Side-chain replacements in a minibinder against a DUF4326 domain

The target was a bacterial DUF4326 domain-containing protein.

Target sequence: MGITVTNGKTSGFHGANKIYIGRNNPKYRLYGGNQLANPYKIGKDGTREECIAKYKEWLWQCIKAENQIILKTLEMIKQRAETEDIELVCWCKPLACHGDILKSCLEWMMTQ

Starting binder: NVEKRFEKLEKKYLKFQKEFKKSPKKGEAENDYAYINIHGMGEIASILKSKPSEKELLKKMDKMDKLLDKNIKKLQ

In silico complex, binder last:
């Protein structure tokens, strides 16, 4: 089964096979992946590419430290991705975003 | 009816988030945190947006409401 990263503005934010991976947004009722949102802000913490690189390192450190919130979140998404196609929904595509790091991480987990 | 029930659930979830952020007892809610976000609020919000079975959706909201109560109590 496949994992894609999509922009909710173009493909929709809500759906049975969609998991929102940004910060909680009550105005649009966007929930689920708040704990996976990128803590690094473009401009403040670097360029887009730099913030994504920082996110990758942050995610890896969470996994190595066995952060239970992060591990359980990733496992729940992985289990769904094993039986259905999943969209990780962001605000950024086609621009690069932290969702690309999550997709790669989940795909790696699914080969283990 | 389903809409108003969701608004009440959403308010409780936002209280849970606030309590979680400030609590020195985050570990008490750690086991349920991912479930509440992914299978609770995320899935429920998506089901609400579609044409849901009202009975199934209300059952999911009742389950999540109880789980939120349990975890808010743990954090306080």
């Amino acid at each position: 089964m496949g994992i894609t990263v999509t922009n909710g503005k173009t493909s929709g934010f809500h759906g049975a096979n969609k998991i929102y991976i940004g910060r909680n947004n009550p105005k649009y009722r966007l929930y689920g992946g708040n704990q996976l949102a990128n803590p690094y802000k473009i401009g403040k913490d670097g360029t887009r590419e730099e913030c994504i690189a920082k996110y990758k390192e942050w995610l890896w450190q969470c996994i190595k430290a066995e952060n239970q919130i992060i591990l359980k979140t990733l496992e729940m998404i992985k289990q769904r991705a094993e039986t259905e196609d999943i969209e990780l929904v962001c605000w950024c595509k086609p621009l690069a975003c932290h969702g690309d790091i999550l997709k790669s991480c989940l795909e790696w987990m699914m080969t283990q | 009816n389903v809409e108003k029930r969701f608004e009440k659930l959403e308010k409780k979830y936002l209280k849970f988030q606030k309590e979680f952020k400030k609590s020195p007892k985050k570990g008490e809610a750690e086991n349920d945190y991912a479930y509440i976000n992914i299978h609770g609020m995320g899935e429920i919000a998506s089901i609400l947006k579609s044409k849901p079975s009202e009975k199934e959706l209300l059952k999911k909201m009742d389950k999540m409401d109880k789980l939120l109560d349990k975890n808010i109590k743990k954090l306080q």

All structures and binding effects described here were predicted by computation, and none was measured in a laboratory.

The first step combined Y33H and G42N, and the variant was predicted to be a weaker binder than the starting design. Both replacements were in the binder's second helix. Histidine kept the tyrosine's contacts with target Q35 and I69, while asparagine, in place of a glycine, only grazed target K18, I19, Y20 and Y31. Binder N37 lost its hydrogen bond to target Q35. The smaller ring or the added bulk could have been responsible, and the starting design remained the incumbent.

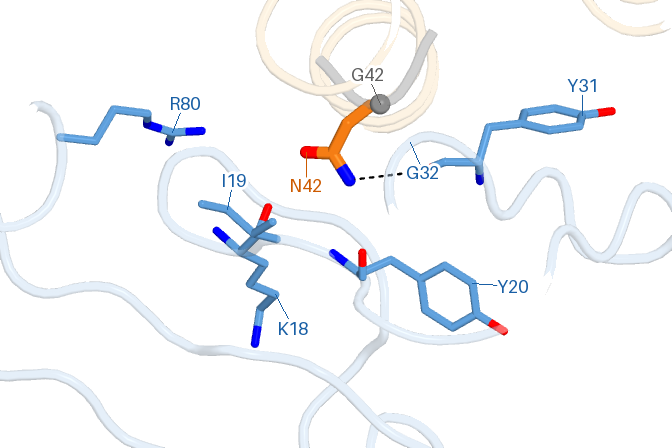
G42N near target K18, I19, Y20, Y31 and G32, with the old side chain in gray, the new one in orange and target residues in blue. Only one of the repeated predictions is pictured each time, with dashes for its possible hydrogen bonds; the text counts only contacts that most of the models share.

The predicted effect of the next pair, N37A and L48V, was a reduction in binding. Asparagine 37 had rested against target G32 and Q35 and hydrogen-bonded to Q35, whereas alanine kept only the G32 contact. Position 48 merely brushed target R29 with either side chain. That made the lost amide the likelier cause, though this step did not isolate it. Neither replacement was kept.

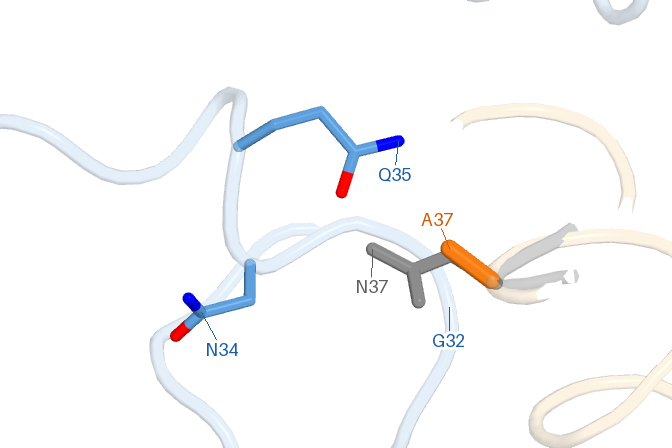
N37A with target G32, N34 and Q35.

The binder was then altered by A34F and Y35L, which greatly loosened its modelled grip. Alanine 34 had nestled against K72, T73 and M76 on a target helix, but phenylalanine retained only K72. Tyrosine 35 had leaned on target M76, and leucine found no lasting partner. A bulky ring in a snug site and the loss of the neighboring aromatic contact may both have hurt, and the pair was dropped.

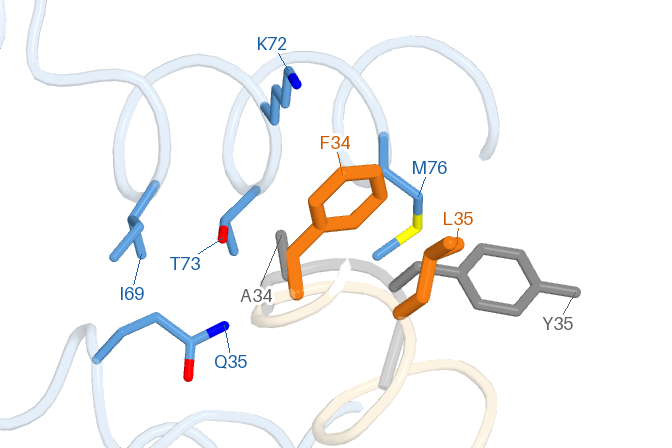
A34F and Y35L with target Q35, I69, K72, T73 and M76.

With H39E and S46N, the complex was predicted to be more tightly bound. Glutamate 39 traded the histidine's contact with target M76 for a salt bridge to target R80. At position 46, serine had hydrogen-bonded to the backbone of target G15, and the longer asparagine reached the backbones of both G15 and K18. On the first helix, binder Y13 gained a hydrogen bond to target N34, and binder Q17 gained bonds to target N24 and N34. Both replacements made chemical sense, so neither could take sole credit. This variant became the incumbent.

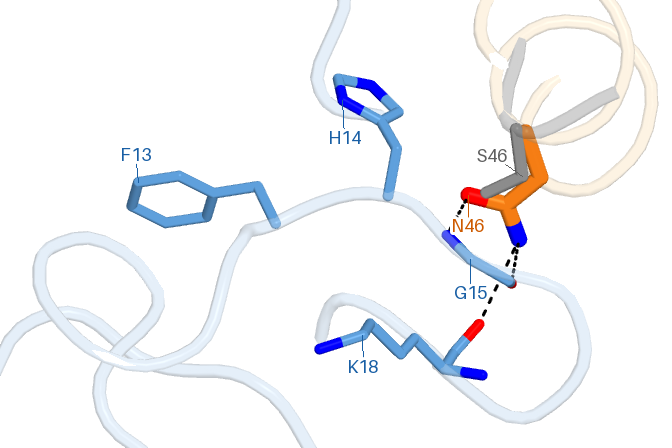
S46N with target F13, H14, G15 and K18.

With N31E and K49M, the binder was predicted to hold the target about as tightly as the incumbent did. Asparagine 31 had hydrogen-bonded to target K72, which glutamate hardly reached despite its complementary charge. Methionine 49, in a binder loop, kept the lysine's contact with target H14 and added R29. The recently gained hydrogen bonds from binder Y13 and Q17 disappeared. Gains and losses may have cancelled, and the incumbent stayed.

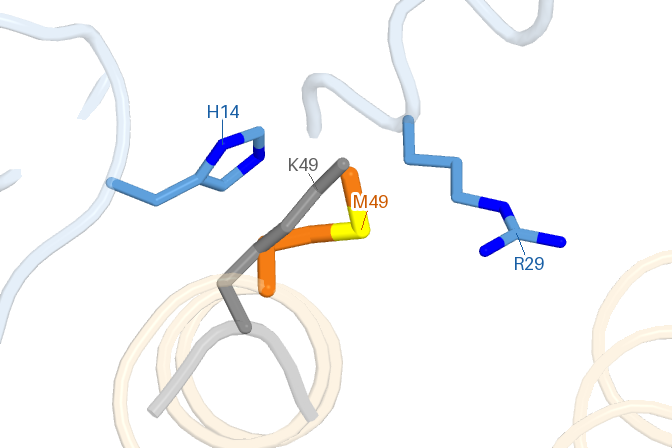
K49M with target H14 and R29.

Introducing N37L sharply lowered the predicted affinity, and it was discarded. Leucine still lay against target G32 and Q35, but could not make the hydrogen bonds that asparagine had made to target N34 and Q35 in the incumbent. Together with the earlier alanine variant, this suggested that the site needed a polar amide, and that filling it with a hydrocarbon of similar size left the target's polar groups unsatisfied.

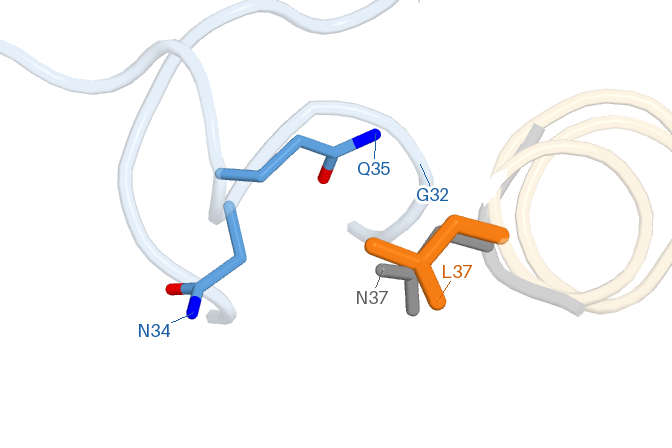
N37L with target G32, N34 and Q35.

Versus the incumbent, the R5E variant was predicted to be a roughly equal binder, and it was not adopted. Neither side chain at this first-helix position made a persistent contact with the target, which probably explained why a charge reversal was tolerated. The hydrogen bonds from binder Q17 vanished here too, a sign that they could come and go at little cost.

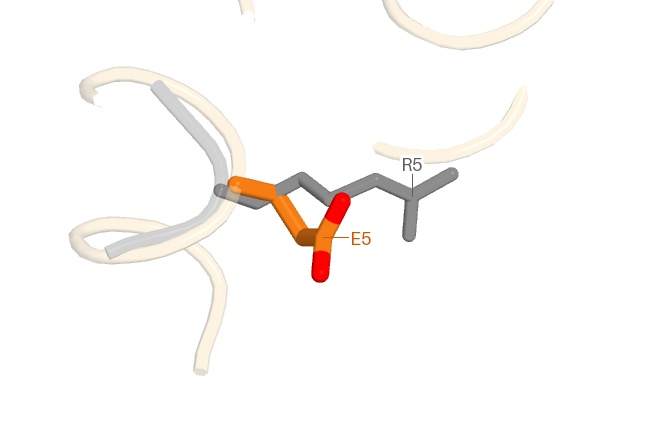
R5E, with no target residue close enough to be drawn.

The effect of F6Q, judged against the incumbent, was a large reduction in computed binding. The phenylalanine, on the first helix, had lain against target R29, and glutamine scarcely made contact. An aromatic face suits arginine's flat, positively charged end, and a flexible amide was probably a poor substitute. Binder E10 picked up a salt bridge to target R29, but that did not make up the loss, so phenylalanine stayed.

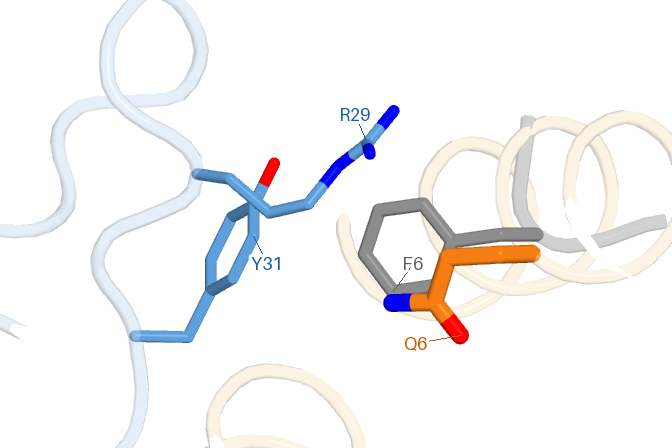
F6Q with target R29 and Y31.

The next replacement, A34D, loosened the predicted grip and was rejected. Aspartate touched the same target residues as alanine, K72, T73 and M76, so the contacts alone did not explain the result. It gained no salt bridge to the lysine. Plausibly, it paid the cost of partly burying a charge where a methyl group had fitted comfortably.

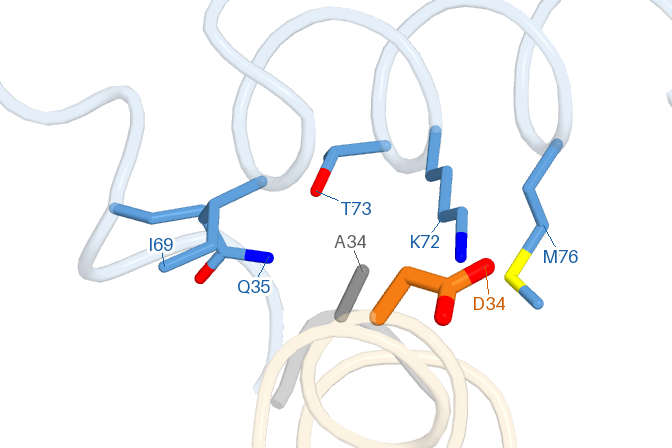
A34D with target Q35, I69, K72, T73 and M76.

With Q17N, the modelled complex seemed about as tightly bound as before. Asparagine, one carbon shorter than glutamine, fell short of hydrogen-bonding to target N24 and N34. Binder Y13 and N37 also lost their bonds to target N34. The hydrogen bonds around this target residue therefore appeared to contribute little, and the incumbent was unchanged.

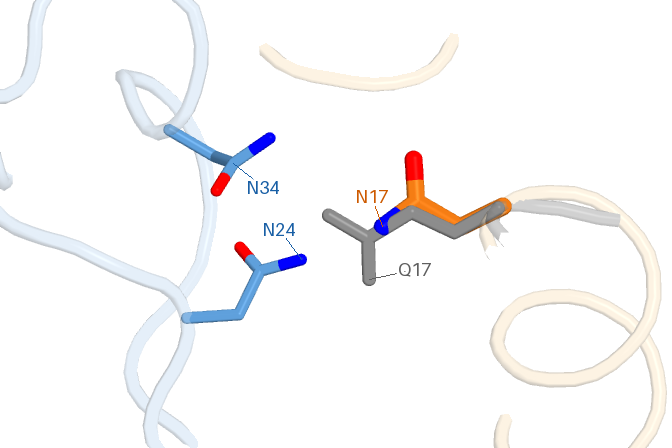
Q17N with target N24 and N34.

With A45Q, the binder was predicted to bind far less tightly. Alanine, late in the second helix, had only skimmed target H14 and R29, while glutamine pressed against both. More contact did not help. The longer side chain may have crowded the space around target R29, which binder E3, F6 and E7 had engaged from the start. Alanine was retained.

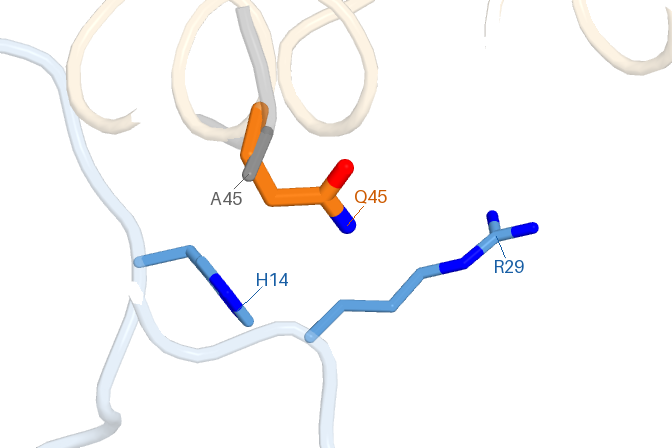
A45Q with target H14 and R29.

Introducing E3D and E10N together lowered the computed affinity. Aspartate 3 preserved the salt bridge to target R29. Asparagine 10 kept a hydrogen bond to target Y31 but lacked the glutamate's packing against that residue, and binder L14 came away from target P26. Shortening both side chains and removing a negative charge near the arginine may have weakened the first helix's hold, though the blame could not be divided. Both glutamates stayed.

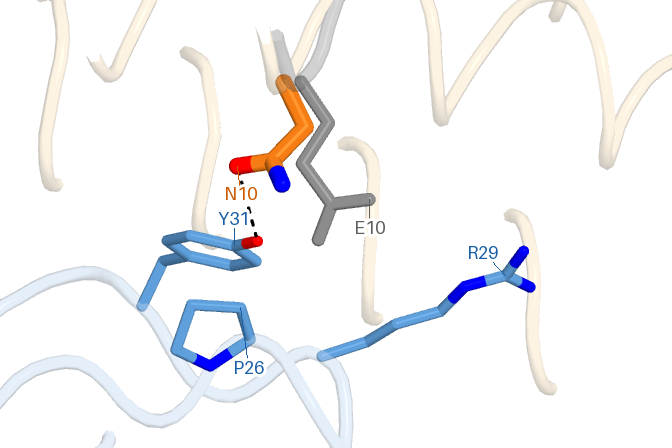
E10N with target P26, R29 and Y31.

Versus the incumbent, the variant with Q17M and A34L was predicted to be a much weaker binder, and it was set aside. Methionine 17 could not reproduce the hydrogen bonds to target N24 and N34. Leucine 34 kept target K72 and T73 but exchanged M76 for I69. Since losing the position 17 bonds had been tolerated before, leucine was the stronger suspect, in line with the poor showing of phenylalanine and aspartate at position 34.

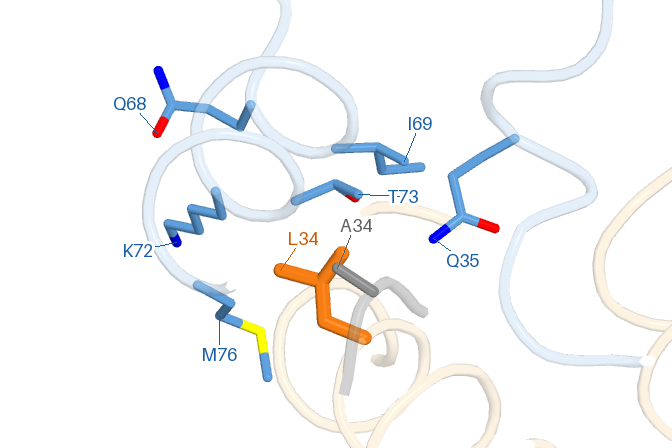
A34L with target Q35, Q68, I69, K72, T73 and M76.

The predicted effect of Q17L with A45S was about neutral, and neither was carried forward. Leucine 17 gave up the glutamine's hydrogen bonds and only brushed target N24. Serine 45 made light contact with target H14, R29 and Y31, much as alanine had with the first two. Set beside A45Q, this suggested that position 45 could accept a polar side chain provided it was small.

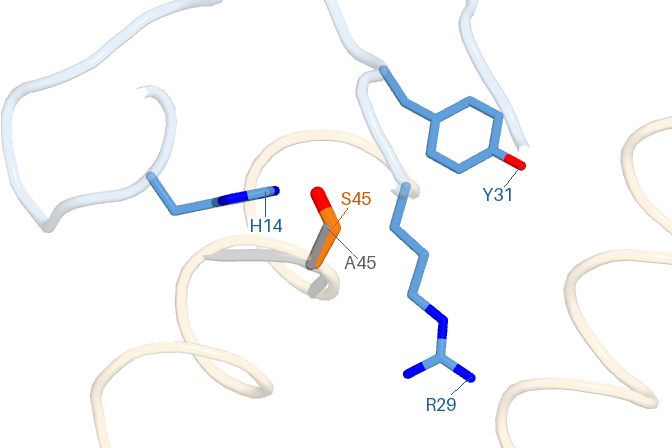
A45S with target H14, R29 and Y31.

The binder was next altered by E43Y, which tightened its predicted grip. Glutamate 43 had formed a salt bridge with target R80, and tyrosine instead settled against A16 in a target loop. Binder I47 also came into contact with A16, and binder N46 with target H14. Because binder E39 still paired with R80, the second glutamate may have been redundant, making a ring that covered the loop more useful. This variant became the incumbent.

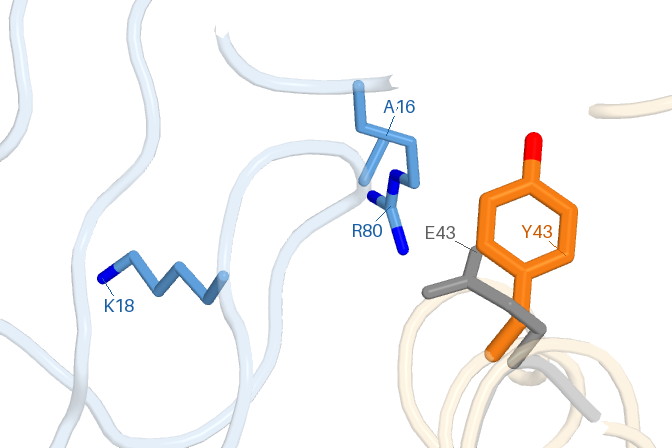
E43Y with target A16, K18 and R80.

With I38L, the complex was predicted to be about as tightly bound as the new incumbent. Isoleucine had sat among target G32, T73, M76 and I77, and leucine kept all of these except I77. Binder E39 lost its salt bridge to target R80 and lay against M76. This largely nonpolar site seemed to accept either isomer, but with no gain, isoleucine was kept.

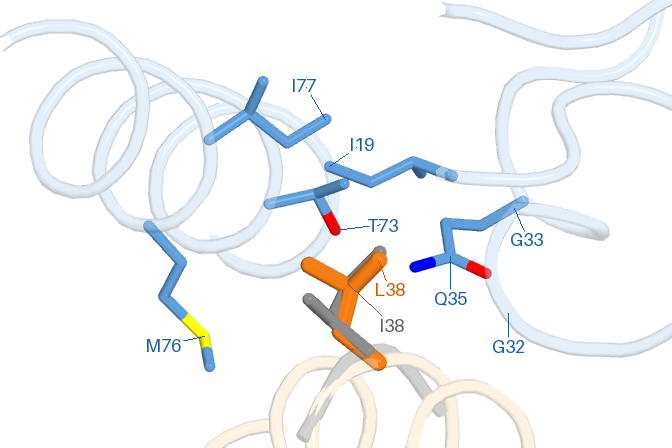
I38L with target I19, G32, G33, Q35, T73, M76 and I77.

With I38L and K49M together, the binder was predicted to bind much less tightly. Leucine now kept target G32, M76 and I77 but lost T73. Lysine 49 had no stable partner in this incumbent, whereas methionine reached target H14 and R29, and binder I47 lost its contact with target A16. Each replacement had appeared in a neutral variant, although K49M had then been paired with N31E and preceded E43Y. The combination may have disturbed the fit against the A16 loop, but the contacts did not clearly account for so large a drop. It was not kept.

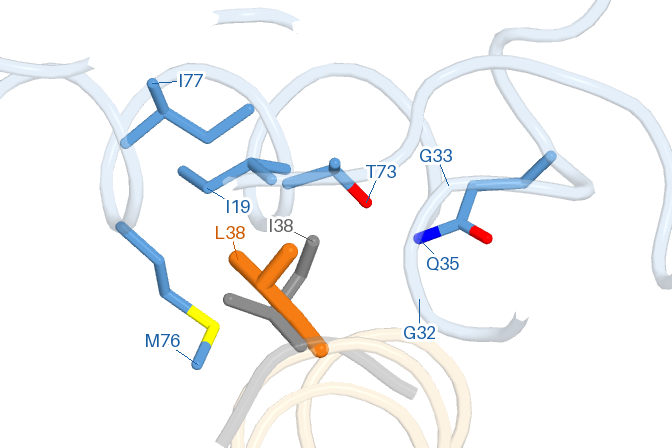
I38L in the variant that also carried K49M, with target I19, G32, G33, Q35, T73, M76 and I77.

The best design overall carried H39E, E43Y and S46N. It was predicted to bind better than the starting design, and its interface was modelled with confidence.

Final binder: NVEKRFEKLEKKYLKFQKEFKKSPKKGEAENDYAYINIEGMGYIANILKSKPSEKELLKKMDKMDKLLDKNIKKLQ

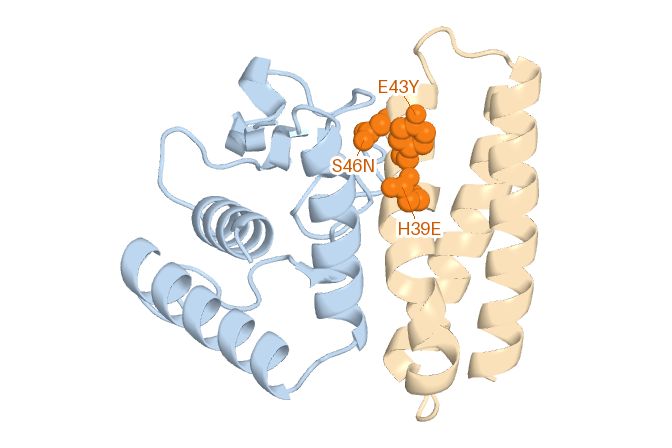
The whole final complex, with the target in pale blue, the binder in pale orange and the side chains that differ from the start as orange spheres.

On the binder's first helix, the predictions favored an aromatic residue at position 6 against target R29, with glutamates at 3 and 7 pairing with that arginine and another at 10 meeting target Y31. On the second helix, they favored alanine at 34 against target K72, T73 and M76, asparagine at 37 bonding to target Q35, and a branched hydrophobic residue at 38. The tyrosines at 33 and 35 looked worth keeping, though neither was replaced alone. The gains came with tyrosine at 43 over target A16, and with the pairing of glutamate at 39, facing target R80, and asparagine at 46, bonding to the target backbone at G15 and K18.

The predictions disfavored bulk or charge at binder position 34, a nonpolar residue at 37, loss of the ring at 6 and a long side chain at 45. Positions 5 and 17 appeared forgiving. Replacements that had looked harmless in separate variants, as I38L and K49M did, were not necessarily harmless together.